Q: The target is a YopX protein domain-containing protein from Flavobacteriales, with this sequence: MTVEDLVGSYSVQGSNQEEDNSISYHGILTLSLDENNRIIAQWIIGDQLQNGTGFYKDQILVINFNYEGEDQKIYKGVAVYRCISKDQLDGFWSEKHGNTLYLGIEYCERIDRTEFLH

The starting binder is a nanobody: DVQLVESGGGLVQPGGSLRLSCAASGFTDSILIMGWFRQAPGKEREFIGAIRVKSGKTWYAYSEKGRFTISRDNSKNTLYLQMNSLRPEDTAVYYCAAFEIDPETNRLTTYWGQGTLVTVSS

A model of the two together, with the target as the first chain:
């Protein structure tokens, strides 16, 4: 599996940095490549847009992310995904202002797969 | 039931413009996001951009460099894609999508239109 295989859009189910990892948010993750084949990530979660850049090696995807909070401050963190397949990513994350005792989780499932057209 | 119908596709010369429309019916307050995707021959379906229904805030795929503009007419429940400076590489079937969070189950449901073909050819 190559980094190009990860390009696309995924539904996201996740939990915040809390002791209970019950699913508490939904969104869409879009992965693309820049001109140097670096990973560009964009999330839409609730009312927030989050952006990230990252890299892929040996089924591990790592993304540095950021977003603007409601107080208009920039929040930053890191997400790490195990790429089960090109269609399924299982991950965990931590942000600077989150509870450091716990990791958030994210389950991502590809939503834009179709047969190729000619 | 949410149904999406795209229109406005067709044949256009390089450098030309098209405006695609996506008429939505069965639209509910649980639809949070609408967006545009495309699929070129031999390629996976590609994200173009999306709009948040309530705020009207838009965002675009990283690869999109300002040639396409997304807008929405709330009174008609219609999503638009304005495409300018079209190139042969933009030839694809263009799809409208809507994303709904079911408030009881917290599951994301994606609705897709049937697609409209855009051909850019000299």
């Amino acid at each position: 599996m190559t980094v190009e295989d990860l390009v696309g859009s995924y539904s996201v189910q996740g939990s915040n940095q809390e002791e209970d990892n019950s699913i508490s948010y939904h969104g869409i993750l879009t992965l693309s490549l820049d001109e140097n084949n670096r990973i560009i990530a964009q999330w839409i979660i609730g009312d927030q847009l989050q952006n990230g850049t990252g890299f892929y090696k040996d089924q591990i995807l790592v993304i540095n992310f950021n977003y603007e909070g409601e107080d208009q401050k920039i929040y930053k963190g890191v997400a790490v995904y195990r790429c089960i397949s090109k269609d399924q990513l299982d991950g965990f994350w931590s942000e600077k202002h989150g509870n450091t005792l716990y990791l958030g989780i994210e389950y991502c499932e590809r939503i834009d797969r179709t047969e190729f057209l000619h | 039931d949410v149904q999406l119908v795209e229109s406005g596709g067709g044949l256009v010369q390089p450098g030309g413009s098209l405006r695609l429309s996506c008429a939505a019916s069965g639209f509910t307050d649980s639809i949070l996001i609408m967006g545009w995707f495309r699929q070129a021959p031999g390629k996976e379906r590609e994200f173009i951009g999306a709009i948040r229904v309530k705020s009207g805030k838009t965002w675009y795929a990283y690869s999109e460099k300002g040639r396409f503009t997304i807008s929405r007419d709330n009174s008609k429940n219609t999503l638009y894609l304005q495409m300018n400076s079209l190139r042969p590489e933009d030839t694809a079937v263009y799809y409208c999508a809507a994303f709904e969070i079911d408030p009881e189950t917290n599951r994301l449901t994606t609705y897709w239109g049937q697609g409209t073909l855009v051909t850019v050819s000299s």

Where does it sit on the target?

A: It is modelled across a face made mostly of strands, where hydrophobic target residues such as I28, I44 and L49 lie among polar ones such as H26 and Q42, with D47 and I111 in adjoining loops. All three of the binder's CDR loops take part, as does its framework. Numbering runs sequentially along each chain, without an antibody scheme. Every structure and binding outcome here comes from computation rather than experiment.

Q: Is the W59Y mutant, in CDR2, predicted to bind less or more tightly than the starting design?

A: More tightly, so W59Y is carried forward. The tryptophan rests against target I44 and L49. Tyrosine keeps both contacts and adds a hydrogen bond to the backbone of target D47, while binder R52 gains contact with target G46. The likely advantage is a ring that still covers the hydrophobic patch and also carries a well-placed hydroxyl.

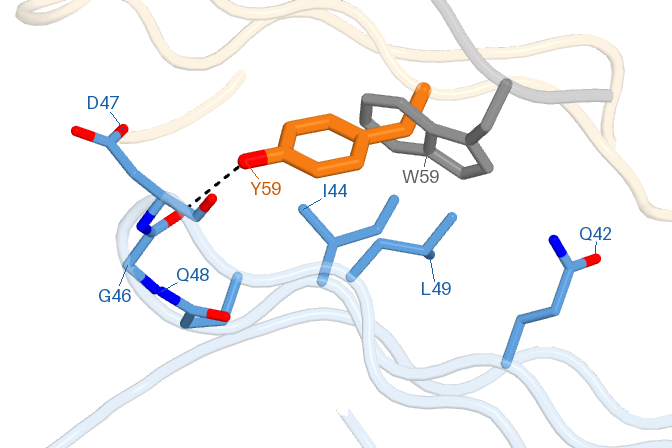
W59Y is shown with the old side chain in gray, the new one in orange, and target residues including I44, D47 and L49 in blue. In every panel, a dashed line is a polar contact in that particular model; the discussion ignores those that don't recur across predictions.

Q: Would T110I, in CDR3, hurt the binder's predicted grip?

A: Yes, it should weaken binding. Threonine only grazes target I111, and isoleucine packs against it, but the pose shifts. Binder E44 gains contact with target R110, binder R52 moves its hydrogen bond from the backbone of target G46 to that of D47, and binder S55 loses its bond to D47. The local gain seems not to pay for the rearrangement.

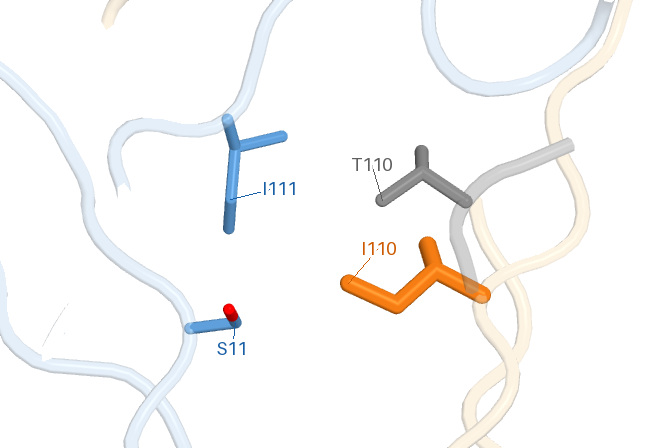
T110I is shown beside target S11 and I111.

Q: Does S55T, in CDR2, reduce the computed affinity?

A: Yes, it seems to decrease. Serine hydrogen-bonds to target D47, whereas threonine makes no lasting contact with the target. Both have a hydroxyl, so the extra methyl group may keep it from pointing toward D47.

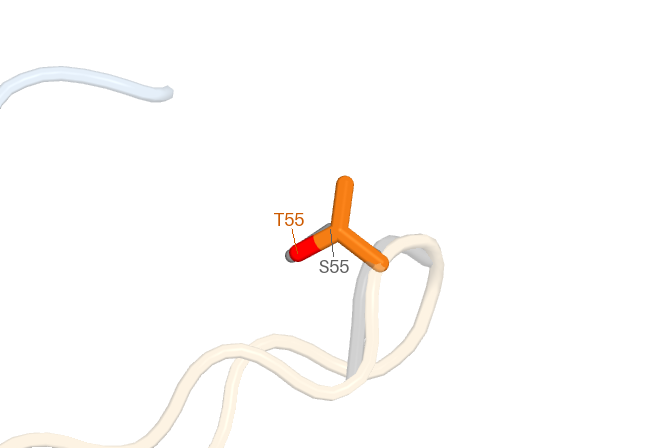
S55T is shown with the old binder laid onto the new pose and no target residue near enough to draw.

Q: Is R107E, in CDR3, expected to bind less or more tightly than the best design so far?

A: Far less tightly. The arginine forms a salt bridge with target E109, and with glutamate the binder has no reliable predicted placement. Reversing the charge plausibly turns an attraction into a repulsion.

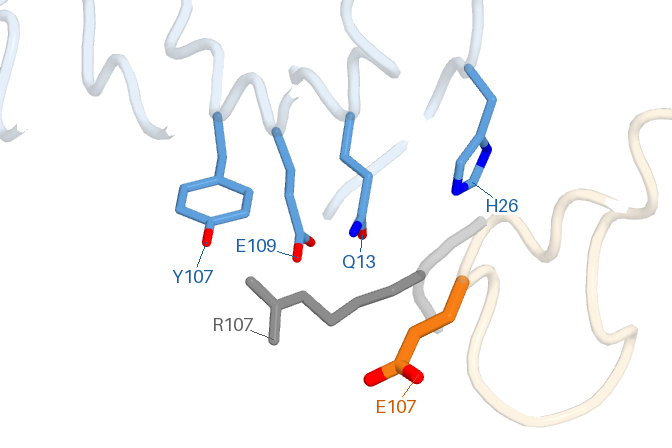
R107E is shown with target Q13, H26, Y107 and E109.

Q: Would I101D, also in CDR3, loosen the binder's hold?

A: No, predicted binding holds about steady, and I101 stays. Isoleucine lies against target H26, which aspartate only brushes. Elsewhere, binder F37 gains contact with target D112, binder N106 meets target I23, and binder Q39 hydrogen-bonds to target T114. These gains may offset the lost packing, or that packing may matter little.

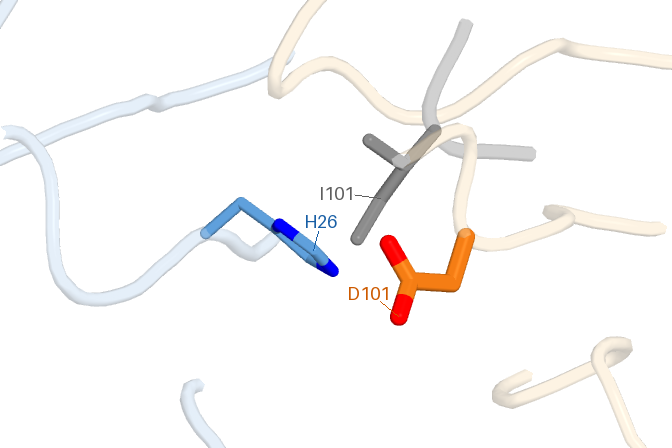
I101D is shown next to target H26.

Q: Does R107M lower the binder's affinity?

A: Yes, predicted affinity falls. Methionine cannot form the salt bridge to target E109, and the mutant settles into no dependable pose. It is long and flexible like arginine but neutral, which suggests that the positive charge itself matters.

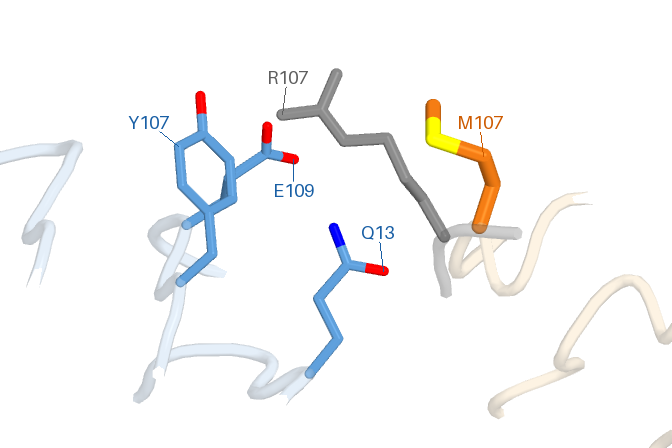
The R107M mutant is laid onto the earlier design's pose, near target Q13, Y107 and E109.

Q: Does the S55I mutant bind less or more strongly than the best design so far?

A: Less strongly, by prediction. Isoleucine gives up serine's hydrogen bond to target D47 and finds no stable contact in return. The pose shifts, and binder Y59 loses its bond to the D47 backbone too. Like threonine, isoleucine branches close to the main chain, so this spot appears to prefer a small, unbranched polar residue.

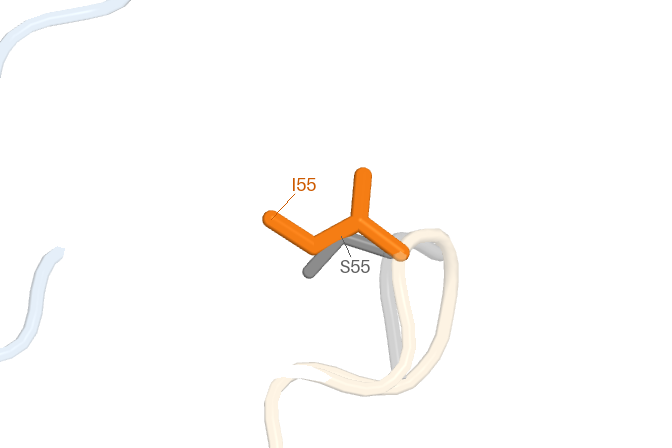
S55I is shown with the old binder overlaid on the new pose and no target residue within drawing range.

Q: Would T110F hurt the binder's grip?

A: Yes, it is expected to weaken binding. Where threonine hardly reaches target I111, phenylalanine contacts target S11, I28 and I111. However, binder F99 loses its own contact with I111. The new ring may be competing for a surface that the binder already covers.

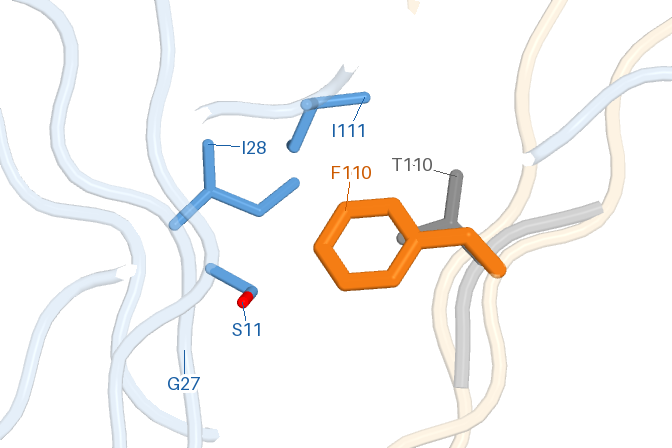
T110F is shown with target S11, I28 and I111, the old binder laid onto the new pose.

Q: Does Y59P reduce affinity for the target?

A: Yes, the computed affinity drops. Proline still touches target I44 and L49, but tyrosine's hydrogen bond to the backbone of target D47 is gone. That supports a role for the hydroxyl, though proline is also smaller and may strain the binder's backbone.

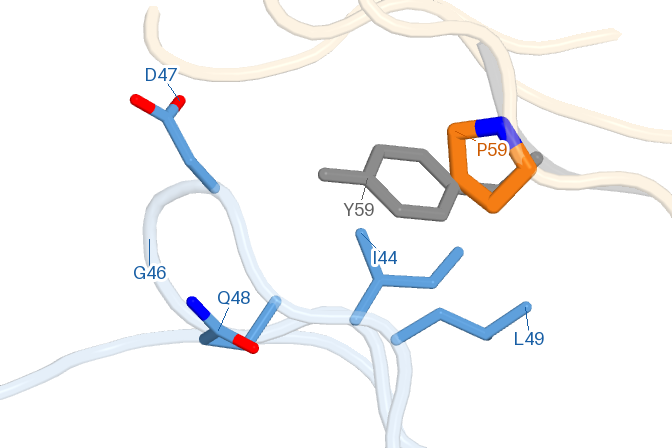
Y59P is shown with target residues including I44, D47 and L49.

Q: Is R52L, in CDR2, predicted to bind less or more tightly?

A: Far less tightly. In the best design so far, the arginine lies against target I44 and G46 and hydrogen-bonds to the G46 backbone. With leucine, no trustworthy pose emerges. Leucine is shorter and its side chain cannot donate a hydrogen bond, so reach and polarity probably both count beside this acidic loop.

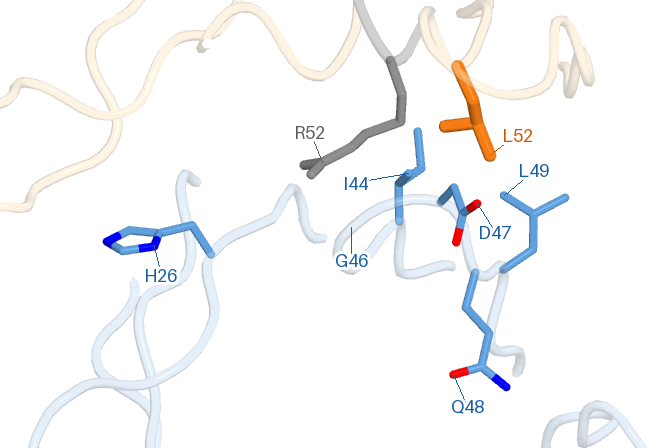
R52L is shown with target residues including I44, G46 and D47.

Q: Would Y59R weaken the binder's hold?

A: Yes, predicted binding is much weaker. Tyrosine covers target I44 and L49 and bonds to the D47 backbone, whereas the arginine mutant cannot be placed with confidence. Although D47 is acidic, a flexible, charged side chain seems a poor substitute for a ring on this hydrophobic patch.

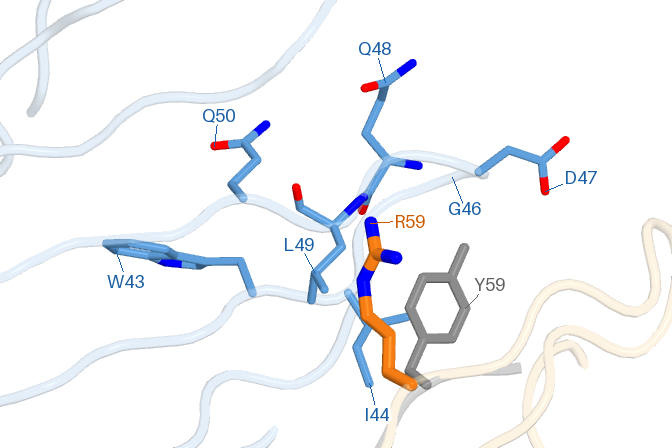
The Y59R mutant is laid onto the earlier design's pose, near target I44, D47 and L49.

Q: Does Y59E lower the affinity?

A: Yes, it is predicted to decrease. Glutamate keeps contact with target L49 and hydrogen-bonds to target N51, but loses I44 and the D47 backbone bond. The pose shifts, bringing binder L32 and I33 against target D47, and I33 against L49, while binder R52 leaves target G46 and binder S55 loses its bond to D47. Tyrosine may therefore help hold the rest of CDR2 in place.

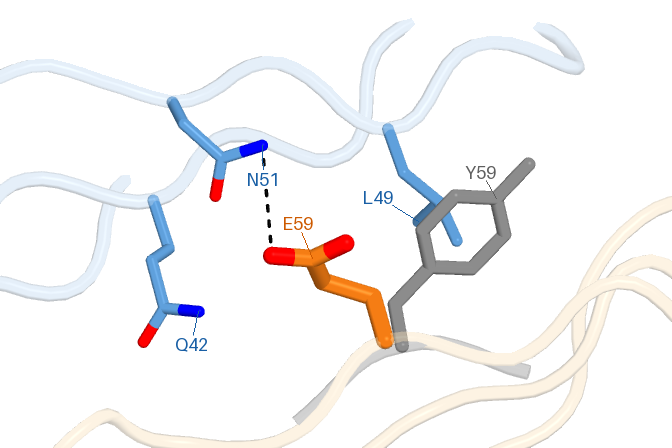
Y59E is shown with target Q42, L49 and N51, the old binder laid onto the new pose.

Q: Should the R107D mutant bind less or more strongly than the best design so far?

A: Far less strongly, in the prediction. Aspartate cannot replace arginine's salt bridge to target E109, and the binder's placement becomes uncertain. Both acidic replacements fare worse than neutral methionine, which fits one penalty for losing the attraction and another for adding repulsion.

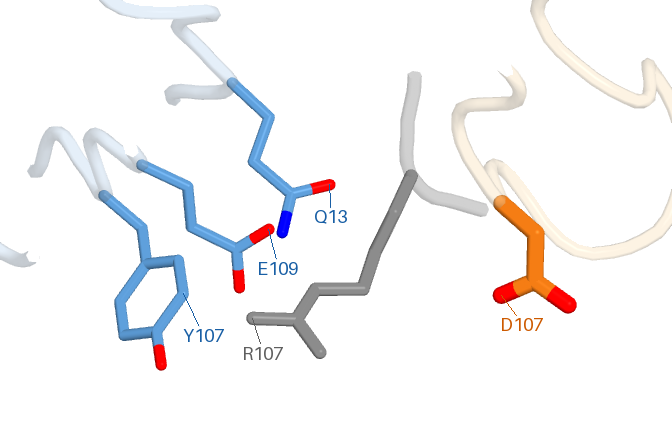
The R107D mutant is laid onto the earlier design's pose, beside target Q13, Y107 and E109.

Q: Would L32E, in CDR1, hurt the binder's grip?

A: No, it is predicted to improve it greatly, and L32E+W59Y becomes the best design so far. Leucine scarcely meets target H26, whereas glutamate hydrogen-bonds to it. Binder N106 loses a backbone hydrogen bond to H26 but gains contact with target I23, binder T105 makes a backbone hydrogen bond to target Q13, and binder F37 meets target D112. A carboxylate is a natural partner for histidine, though these other adjustments may contribute too.

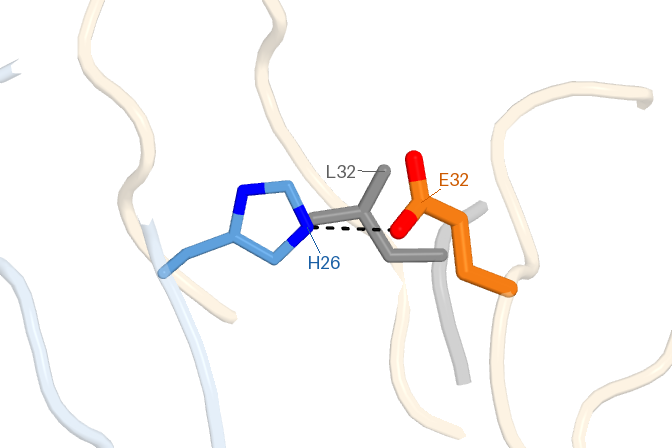
L32E is shown next to target H26.

Q: Does T110R, added to that design, reduce affinity?

A: Yes, predicted affinity falls sharply. Threonine makes only glancing contact with target I111, and the arginine mutant has no reliable pose, so contacts cannot explain the size of the loss. Isoleucine, phenylalanine and arginine are all larger than threonine, which suggests that added bulk is unwelcome here.

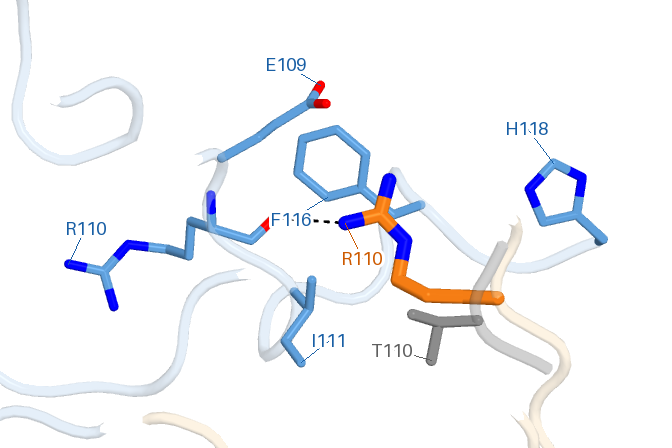
T110R is shown with target residues including E109, R110 and I111.

Q: Is N106F, in CDR3, expected to bind less or more tightly?

A: About equally tightly, so N106 stays. Asparagine lies along target I23, Y25 and H26 and hydrogen-bonds to H26. Phenylalanine keeps that packing and adds target S24, but lacks the bond, and binder R107 stops packing against target Q13. The broader contact may roughly balance those losses.

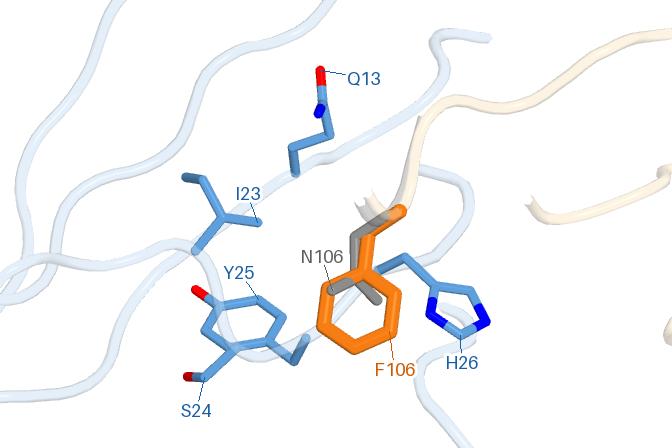
N106F is shown with target Q13, I23, S24, Y25 and H26.

Q: Would N106D loosen the binder's hold?

A: Yes, modelled binding weakens. Aspartate keeps contact with target I23 and makes a backbone hydrogen bond to target Q13, but loses Y25 and H26. Binder F37 also parts from target D112. Asparagine and phenylalanine both stay against Y25 and H26, so a neutral side chain may matter more here than a particular size.

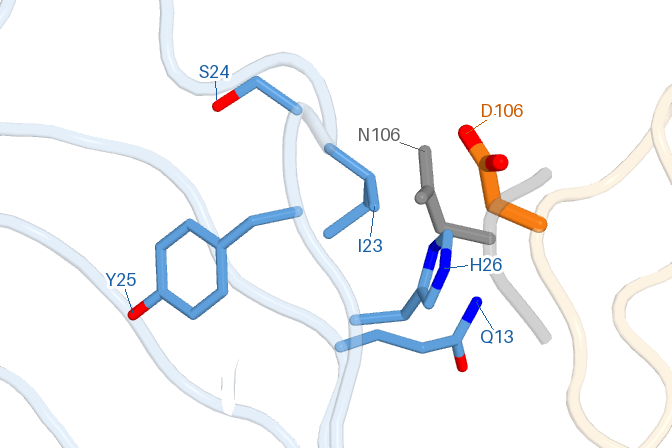
N106D is shown with target residues including Q13, I23, Y25 and H26.

Q: Does F99A, in CDR3, reduce the binder's affinity?

A: Yes, the predicted decrease is large. Phenylalanine sits against target I28 and I111, while alanine holds no steady contact. Binder N106 regains its backbone bond to target H26 but leaves I23, and the bonds from binder E32 to H26 and binder T105 to target Q13 disappear. The ring appears both to cover a hydrophobic patch and to support the surrounding contacts.

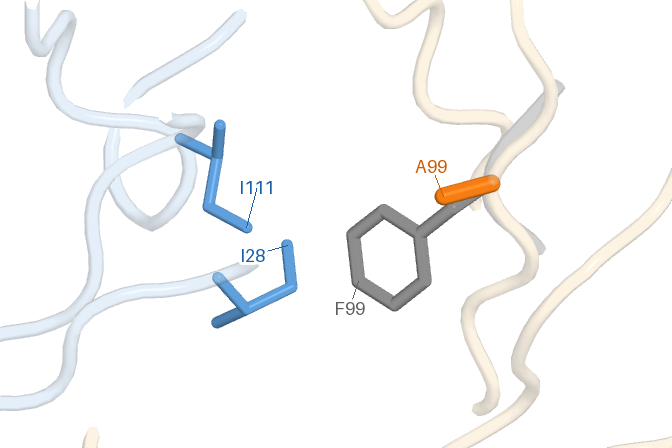
F99A is shown with target I28 and I111.

Q: Is the F99W mutant predicted to bind less or more tightly than the best design so far?

A: Less tightly. Tryptophan keeps the contacts with target I28 and I111, binder Y59 gains packing against target D47, and binder N106 and L108 make new contacts with target H26. Yet binder E32 loses its bond to H26, T105 its bond to target Q13, and F37 its contact with target D112. Alanine seems too small for this spot, and tryptophan large enough to disturb its surroundings.

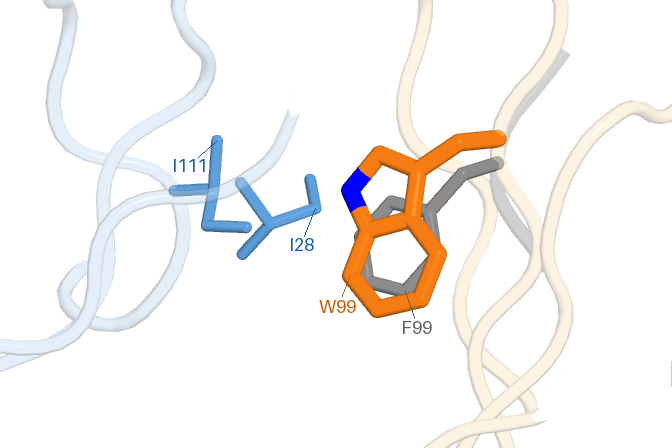
F99W is shown beside target I28 and I111.

Q: Which design is best overall?

A: L32E+W59Y, which is predicted to bind far better than the start, although its modelled interface is only moderately confident. Its sequence is: DVQLVESGGGLVQPGGSLRLSCAASGFTDSIEIMGWFRQAPGKEREFIGAIRVKSGKTYYAYSEKGRFTISRDNSKNTLYLQMNSLRPEDTAVYYCAAFEIDPETNRLTTYWGQGTLVTVSS

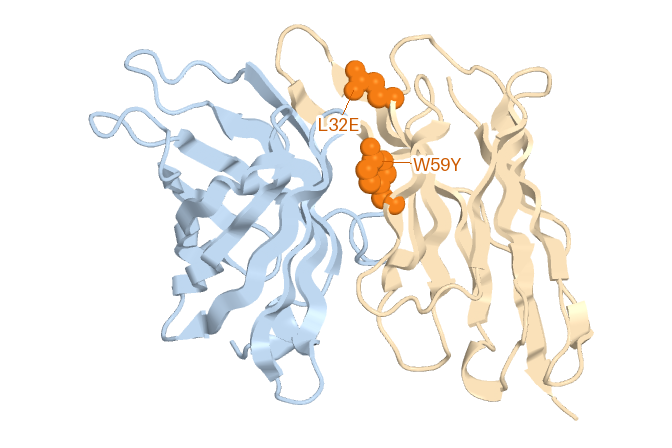
The whole final complex is shown with the target in pale blue, the binder in pale orange, and the L32E+W59Y side chains as orange spheres.

Q: What does this target want from a binder?

A: The predictions favor well-fitted aromatic rings on two hydrophobic patches. Binder F99 covers target I28 and I111, and binder Y59 covers target I44 and L49 while hydrogen-bonding to the D47 backbone.

Around those rings, they favor matched polar partners: glutamate at binder position 32 for target H26, arginine at 107 for target E109, and arginine at 52 with a small serine at 55 for the target loop at G46 and D47. Framework contacts, such as binder F47 with target T30 and binder Y62 with target I40, extend the modelled interface, though no mutant tests them. Binder position 101 tolerates aspartate and 106 tolerates phenylalanine, neither with a clear gain.

The predictions disfavor removing or reversing the binder's charge at 107, leucine at 52, branching at 55, proline or a charge at 59, aspartate at 106, a smaller or larger side chain at 99, and extra bulk at 110. Added packing at one position is a poor trade when it disturbs the contacts that already hold the pose.